The binder covers a surface of the molybdenum cofactor biosynthesis bifunctional protein where loops rich in charged residues run alongside helices that expose leucine and proline. All structures and binding outcomes here are computed predictions, not measurements.

Target sequence: MSQEQQAAVITVSDRSAAGHREDLSGPLAVQLLTDRGWRCRTAVVPDEVADIRAAVRAEVARGARLVVTSGGTGVSPRDVTPEAMDGLFDKELPGVADALRRRGESATAHALLSRGRAGTAGGAFVVNLPGSPGGVRDGIPLVAMLAEHVLDQLGGEDHA

Starting design, a 94-residue minibinder: MTEEELIKLINKLFFQFFVRLAKDPLYPQNEENFKEFVKEFIEIEGELKEFEFTDEVLKTGYKYIKARMYIGPEVDDELDELFDKVIKLLIENQ

Predicted complex (target, then binder):
Amino acid sequence: MSQEQQAAVITVSDRSAAGHREDLSGPLAVQLLTDRGWRCRTAVVPDEVADIRAAVRAEVARGARLVVTSGGTGVSPRDVTPEAMDGLFDKELPGVADALRRRGESATAHALLSRGRAGTAGGAFVVNLPGSPGGVRDGIPLVAMLAEHVLDQLGGEDHA
Amino acid sequence: MTEEELIKLINKLFFQFFVRLAKDPLYPQNEENFKEFVKEFIEIEGELKEFEFTDEVLKTGYKYIKARMYIGPEVDDELDELFDKVIKLLIENQ
Repeated sequence: MSQEQQAAVITVSDRSAAGHREDLSGPLAVQLLTDRGWRCRTAVVPDEVADIRAAVRAEVARGARLVVTSGGTGVSPRDVTPEAMDGLFDKELPGVADALRRRGESATAHALLSRGRAGTAGGAFVVNLPGSPGGVRDGIPLVAMLAEHVLDQLGGEDHA
Repeated sequence: MTEEELIKLINKLFFQFFVRLAKDPLYPQNEENFKEFVKEFIEIEGELKEFEFTDEVLKTGYKYIKARMYIGPEVDDELDELFDKVIKLLIENQ
């Protein structure tokens, strides 16, 4: 079993999971990553910059090689996930974020409104996804494929 | 079955439909596939057989699926109303 495939899925939502159980996107991301061989940890945090940043840092510190956030990427006053990434990335990967928007655009023009970011942090690949099931469905296959390449570059031949 | 238990099963139904859409690129998102999926799900989750999935329930559920695809986990009154309507109709038709 490979220990290199540890992932974290962080759901960014002010709502608690009461009543309708409307957050389908976090569990969908876990399912899609698990199907691709990732061992997933999960966390739920409110739409607060400090909580989001702390959760991402905690999962990287626990050894996550892939950290996916879901939610908080739009233009609503409560959407602050991109701002939570300020100062967190070692190297930002704007092409990844652009590719994710482009993939979502084929399904809905609303994907162009995502302010999601992607980059490396402490040996992990960190990616913001929209909070919608469609955003997760479209994004996870690309993120998982790119993660293989990102982690290869981060590890180099020294880890062979 | 309690209302809470019904809500949990209906959420599971919607989740599994999204999984089907995400895993099979040849399985398009449309109302007919949703209706067929519901039939499959009920055969597996026998507890739902006591409920009548009328055309109104199925159309309302599909409206929820369409709206949910593009809406994150934030509160949305229209989305909540669609989900509540599915639950209400199922209970009333029981």

Each round makes one change to the incumbent, the best design so far.

Round 1 is L21E. Seemingly, this variant's predicted affinity is lower than that of the starting design. Binder L21, in helix 1, only grazes target R137, but with glutamate there the complex cannot be placed reliably, so the contacts offer no explanation. Leucine stays.

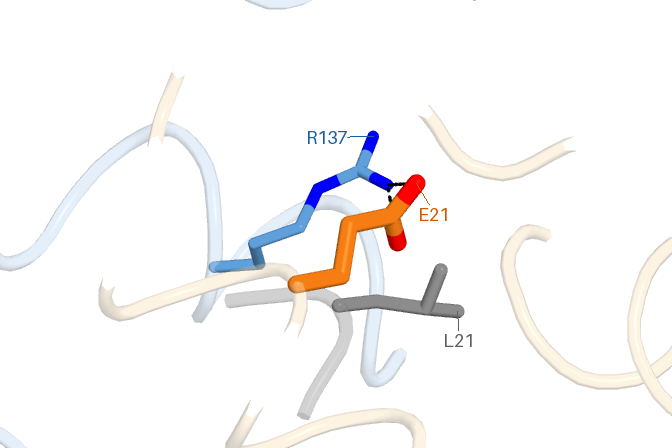
L21E near target R137, with the old side chain in gray, the new one in orange and the target in blue. Dashes in these pictures mark polar contacts in a single prediction; the text counts only contacts that most of the models share.

For round 2, consider Q29E. Relative to the incumbent, computed affinity is neither clearly raised nor lowered. Binder Q29 brushes target R137 from a loop, and glutamate makes no lasting contact despite its complementary charge. The position looks peripheral, and the change is dropped.

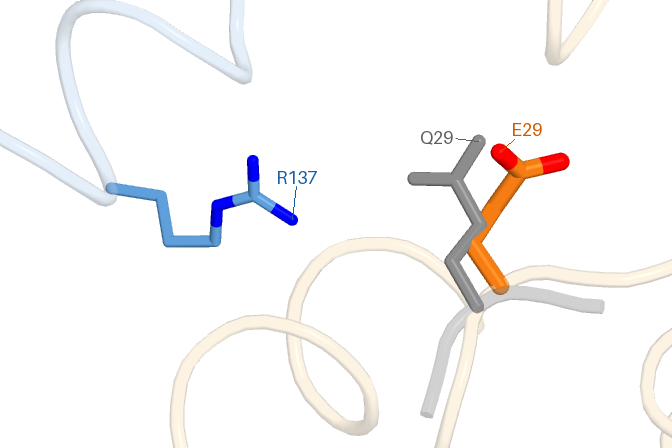
Q29E with target R137.

In round 3, R68E yields a binder predicted to grip the target far more firmly than the incumbent. Binder R68, in helix 4, hydrogen-bonds to the backbone of target E22. Glutamate instead forms a salt bridge with target R21 and rests against target P133. Target R21 also gains packing from binder Y64 and a salt bridge from binder D76, while binder N11 picks up the bond to the target E22 backbone. Reversing the charge probably lets the target arginine settle against the binder. R68E becomes the incumbent.

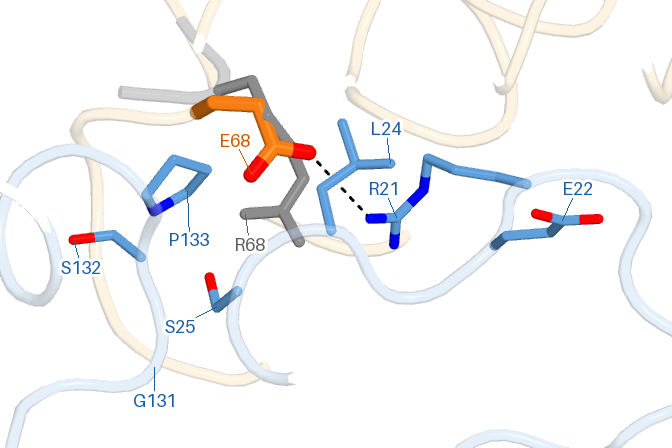
R68E among target residues including R21, E22 and P133.

In round 4, modelled binding after N11R is far worse than the incumbent's. Binder N11, in helix 1, hydrogen-bonds to the backbone of target H20 and E22. Arginine trades these bonds for a salt bridge with E22, while binder I7 and F83 lose target H20 and binder Y64 loses target R21. The charge pair appears a poor substitute for a short amide holding the loop's backbone. Asparagine stays.

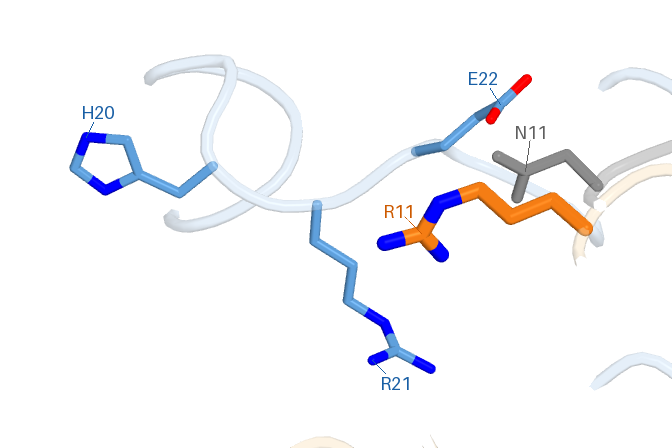
N11R with target H20, R21 and E22.

Round 5 is M69V, and its expected affinity seems lower than the incumbent's. Binder M69, in helix 4, lies against target G134. Valine makes no stable contact, perhaps because it is too short, and the salt bridge from binder E68 to target R21 disappears too. Methionine is kept.

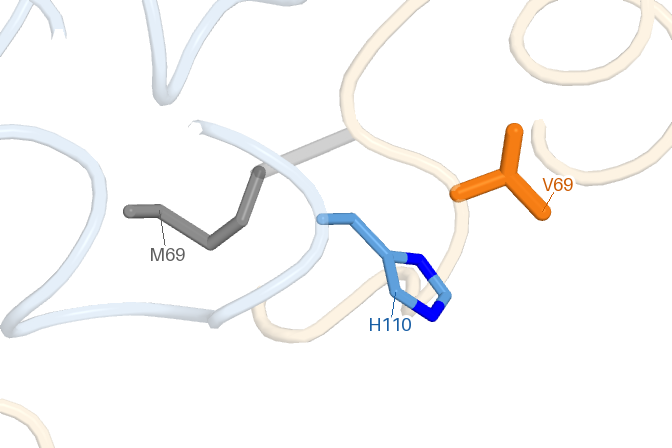
M69V near target H110, with the old binder laid onto the new pose.

For round 6, consider K23Y. Predicted affinity falls far below the incumbent's. Binder K23, in helix 1, forms a salt bridge with target D35. Tyrosine touches target Q31, L32 and D35 and makes hydrogen bonds, but cannot pair charges. Despite further gains at binder M69 and Y70, binder N11 loses its bonds to the target backbone and binder I7 leaves target H20. Fitting the ring may pull the helix away from that loop. Lysine stays.

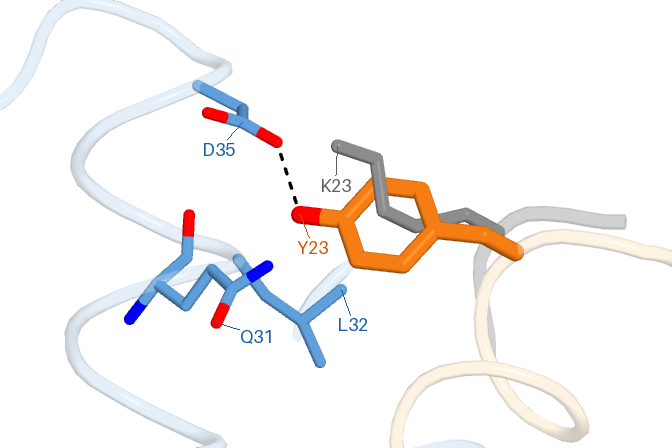
K23Y with target Q31, L32 and D35.

In round 7, F83Y yields a binder expected to hold the target less firmly than the incumbent. Binder F83, in helix 5, sits against target H20 and R21, whereas tyrosine finds no steady partner. Binder M69 gains contacts, but I7 and N11 suffer the same losses as in round 6. The added hydroxyl seems hard to accommodate beside this loop, and the change is discarded.

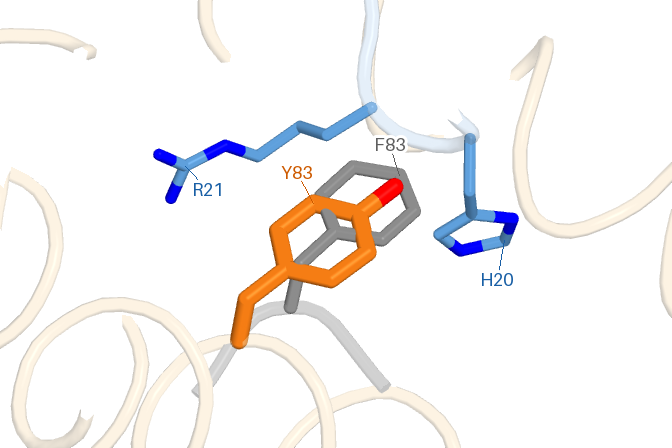
F83Y with target H20 and R21.

In round 8, computed binding after F18A is better than the incumbent's. Binder F18, in helix 1, presses against target L24 and P133, while alanine just reaches target L28. Binder M69 moves its packing from target G134 to P133. Removing the ring may relieve crowding, though the contacts alone do not establish this. The incumbent is now F18A+R68E.

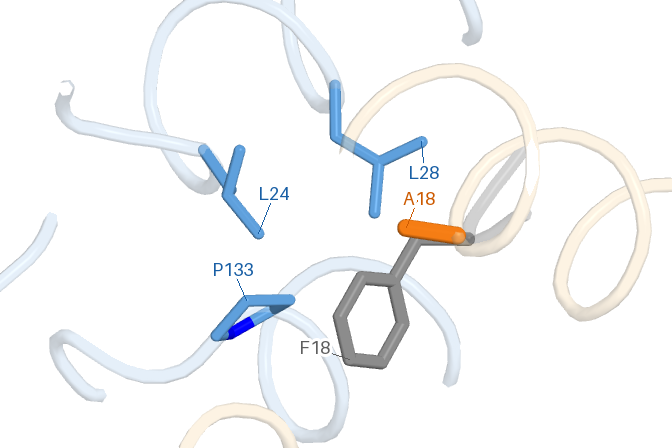
F18A with target L24, L28 and P133.

Round 9 is E74R. Seemingly, its predicted affinity is about the same as the incumbent's. Binder E74, in a loop, has no persistent target contact in this incumbent. Arginine gains a hydrogen bond to target R21, but through its backbone, which requires no particular side chain. Glutamate stays.

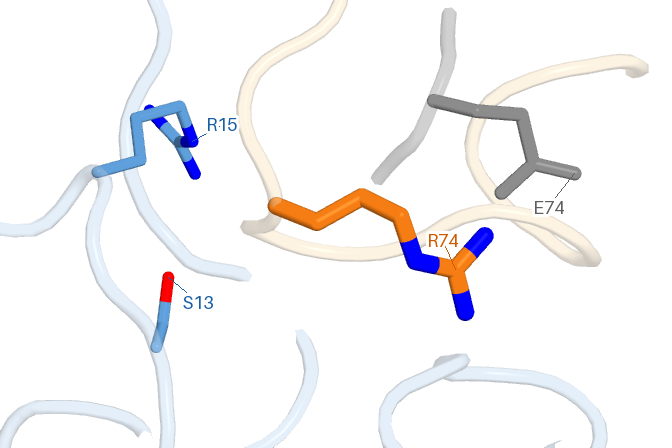
E74R near target S13 and R15, with the old binder laid onto the new pose.

For round 10, consider M69Q. Relative to the incumbent, modelled affinity is lowered. Binder M69 covers target P133 and shares a backbone hydrogen bond with target G134. Glutamine only skims target A107, T108 and R137, the binder shifts, and its E68 again loses the salt bridge with target R21. Glutamine is about as long as methionine, which suggests that nonpolar character matters as well as reach. The incumbent stands.

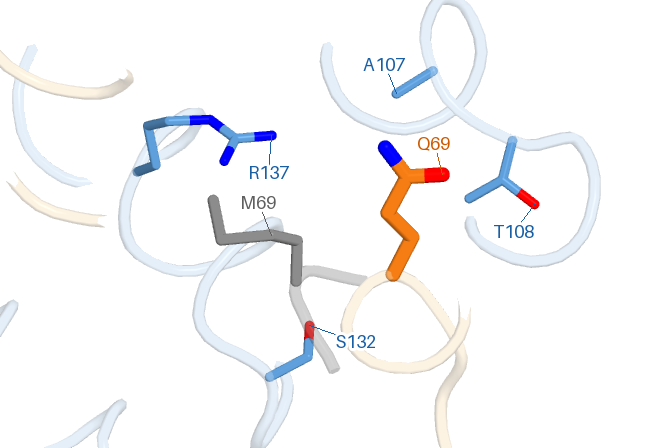
M69Q near target A107, T108, S132 and R137, with the old binder laid onto the new pose.

In round 11, Y70W yields a binder predicted to grip about as firmly as the incumbent. Binder Y70, in helix 4, leans on target T108, and tryptophan makes glancing contact with target T108, H110 and S132. The tyrosine's packing apparently contributes little. Tryptophan is not carried forward.

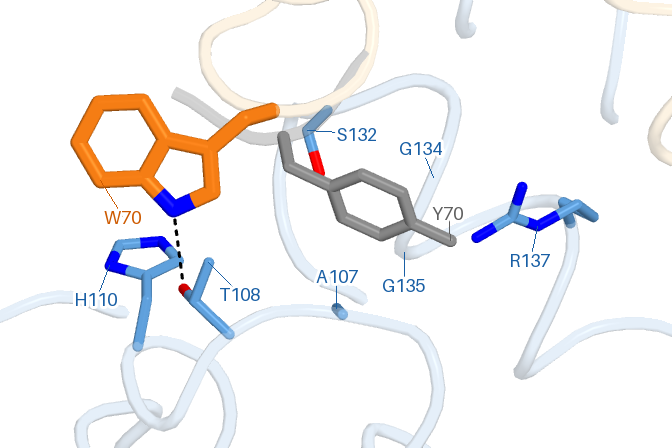
Y70W among target residues including T108, H110 and S132.

In round 12, expected binding after N11R, now on F18A+R68E, is far worse than the incumbent's. Arginine again exchanges the bonds to the target backbone for a salt bridge with target E22. Binder I7 and F83 come away from target H20, and binder L79 from target R21. The change is rejected.

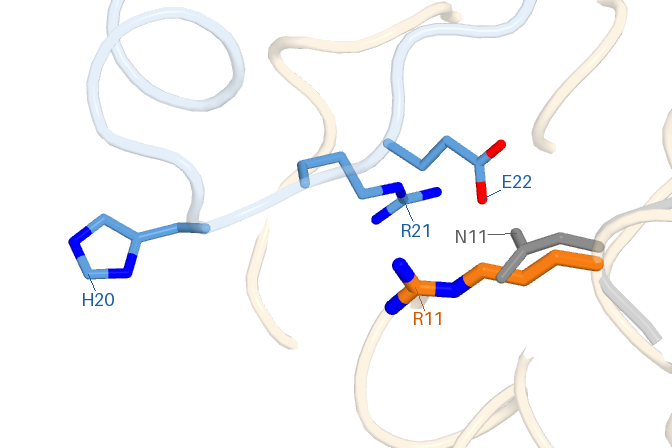
N11R beside target H20, R21 and E22.

Round 13 is Y70E, whose computed affinity appears higher than the incumbent's. The binder's tyrosine packing against target T108 gives way to faint contact with target T108 and S132. These contacts do not explain the gain. A favorable long-range attraction to target R137 is conceivable, but no salt bridge appears. The incumbent becomes F18A+R68E+Y70E.

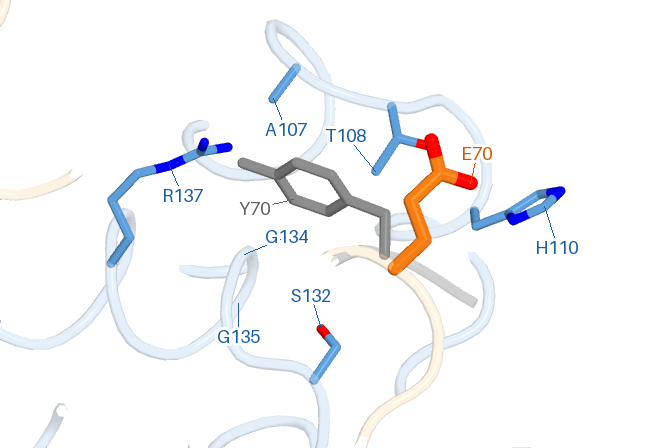
Y70E among target residues including T108, S132 and R137.

For round 14, consider N11R on this new incumbent. Predicted affinity is sharply lowered. The bonds to the backbone of target H20 and E22 vanish, and this time arginine lies near the like charge of target R21. Binder I7 loses target H20, and binder Y64 and G72 lose target R21. Repulsion may contribute, but the missing backbone bonds are common to every N11R variant. Asparagine stays.

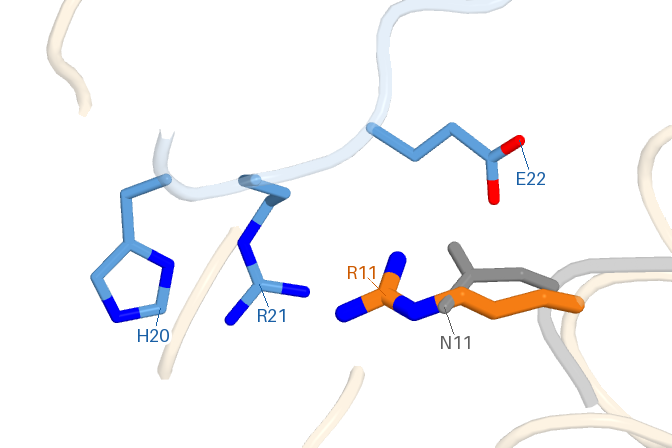
N11R alongside target H20, R21 and E22.

In round 15, N11I yields a binder modelled to grip far less firmly than the incumbent. Isoleucine still touches target E22, but its side chain cannot make the asparagine's hydrogen bonds. Binder E68 gains packing against target P133, while binder I7, A22 and Y64 lose theirs against target H20, L28 and R21, respectively. A compact, neutral replacement also fares badly, pointing to the hydrogen bonds as what matters. The incumbent holds.

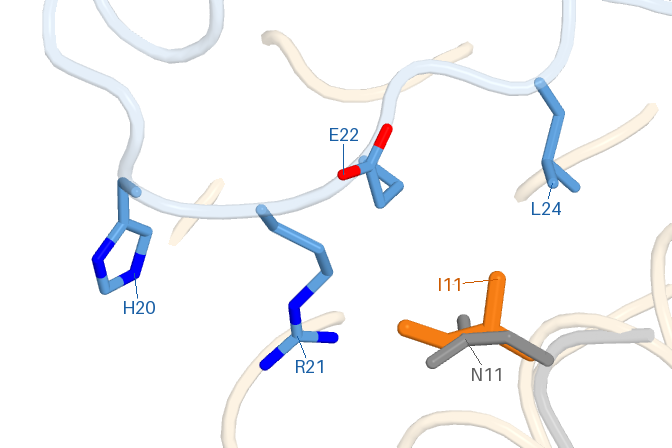
N11I with target H20, R21, E22 and L24.

In round 16, predicted binding after M69W is roughly on par with the incumbent's. Tryptophan preserves methionine's contact with target P133 and backbone bond to target G134, and spreads onto target L28 and R137. Binder L21, E68 and P73 gain contacts, but binder G72 and E74 lose their backbone bonds to target R21, and P73 leaves target D23. Gains and losses plausibly cancel, and methionine stays.

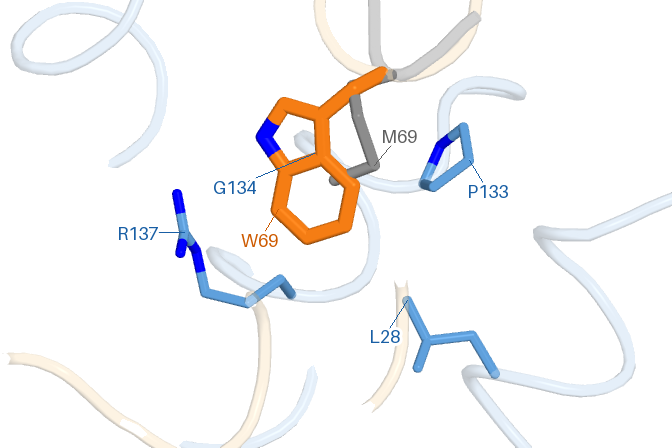
M69W with target L28, P133, G134 and R137.

The best design overall is F18A+R68E+Y70E, with a confidently modelled interface and predicted binding far better than that of the start.

Final sequence: MTEEELIKLINKLFFQFAVRLAKDPLYPQNEENFKEFVKEFIEIEGELKEFEFTDEVLKTGYKYIKAEMEIGPEVDDELDELFDKVIKLLIENQ

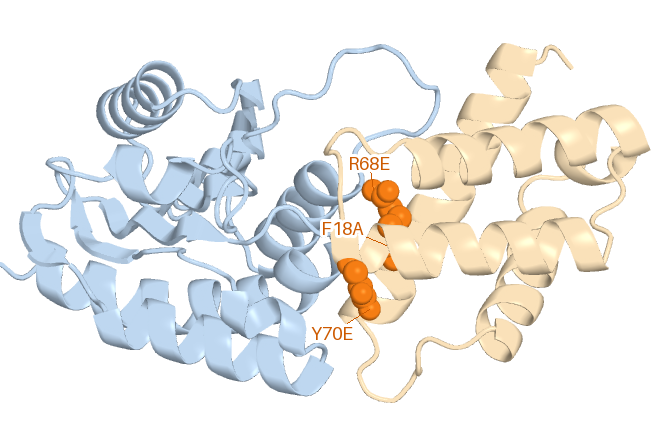
The final complex, with the target in pale blue, the binder in pale orange and the side chains of F18A+R68E+Y70E as orange spheres.

The predictions favor a binder that holds the target's H20, R21 and E22 loop closely. On the binder, that means asparagine at 11 to bond to the loop's backbone, glutamate at 68 to pair with target R21, and phenylalanine at 83 to pack alongside I7, Y64 and L79. Binder D80 adds salt bridges to target R15 and R21. Along the target's helices, binder F15 and A22 cover nonpolar residues, lysine at 23 pairs with target D35, and position 69 does best with a large nonpolar side chain, methionine or tryptophan, over target P133. Alanine at 18 and glutamate at 70 are preferred to the aromatic residues tried there.

The predictions disfavor arginine or isoleucine at binder position 11, arginine at 68, glutamate at 21, tyrosine at 23 or 83, and valine or glutamine at 69. More broadly, they weigh against gaining local contacts at the cost of the hold on the target's loop.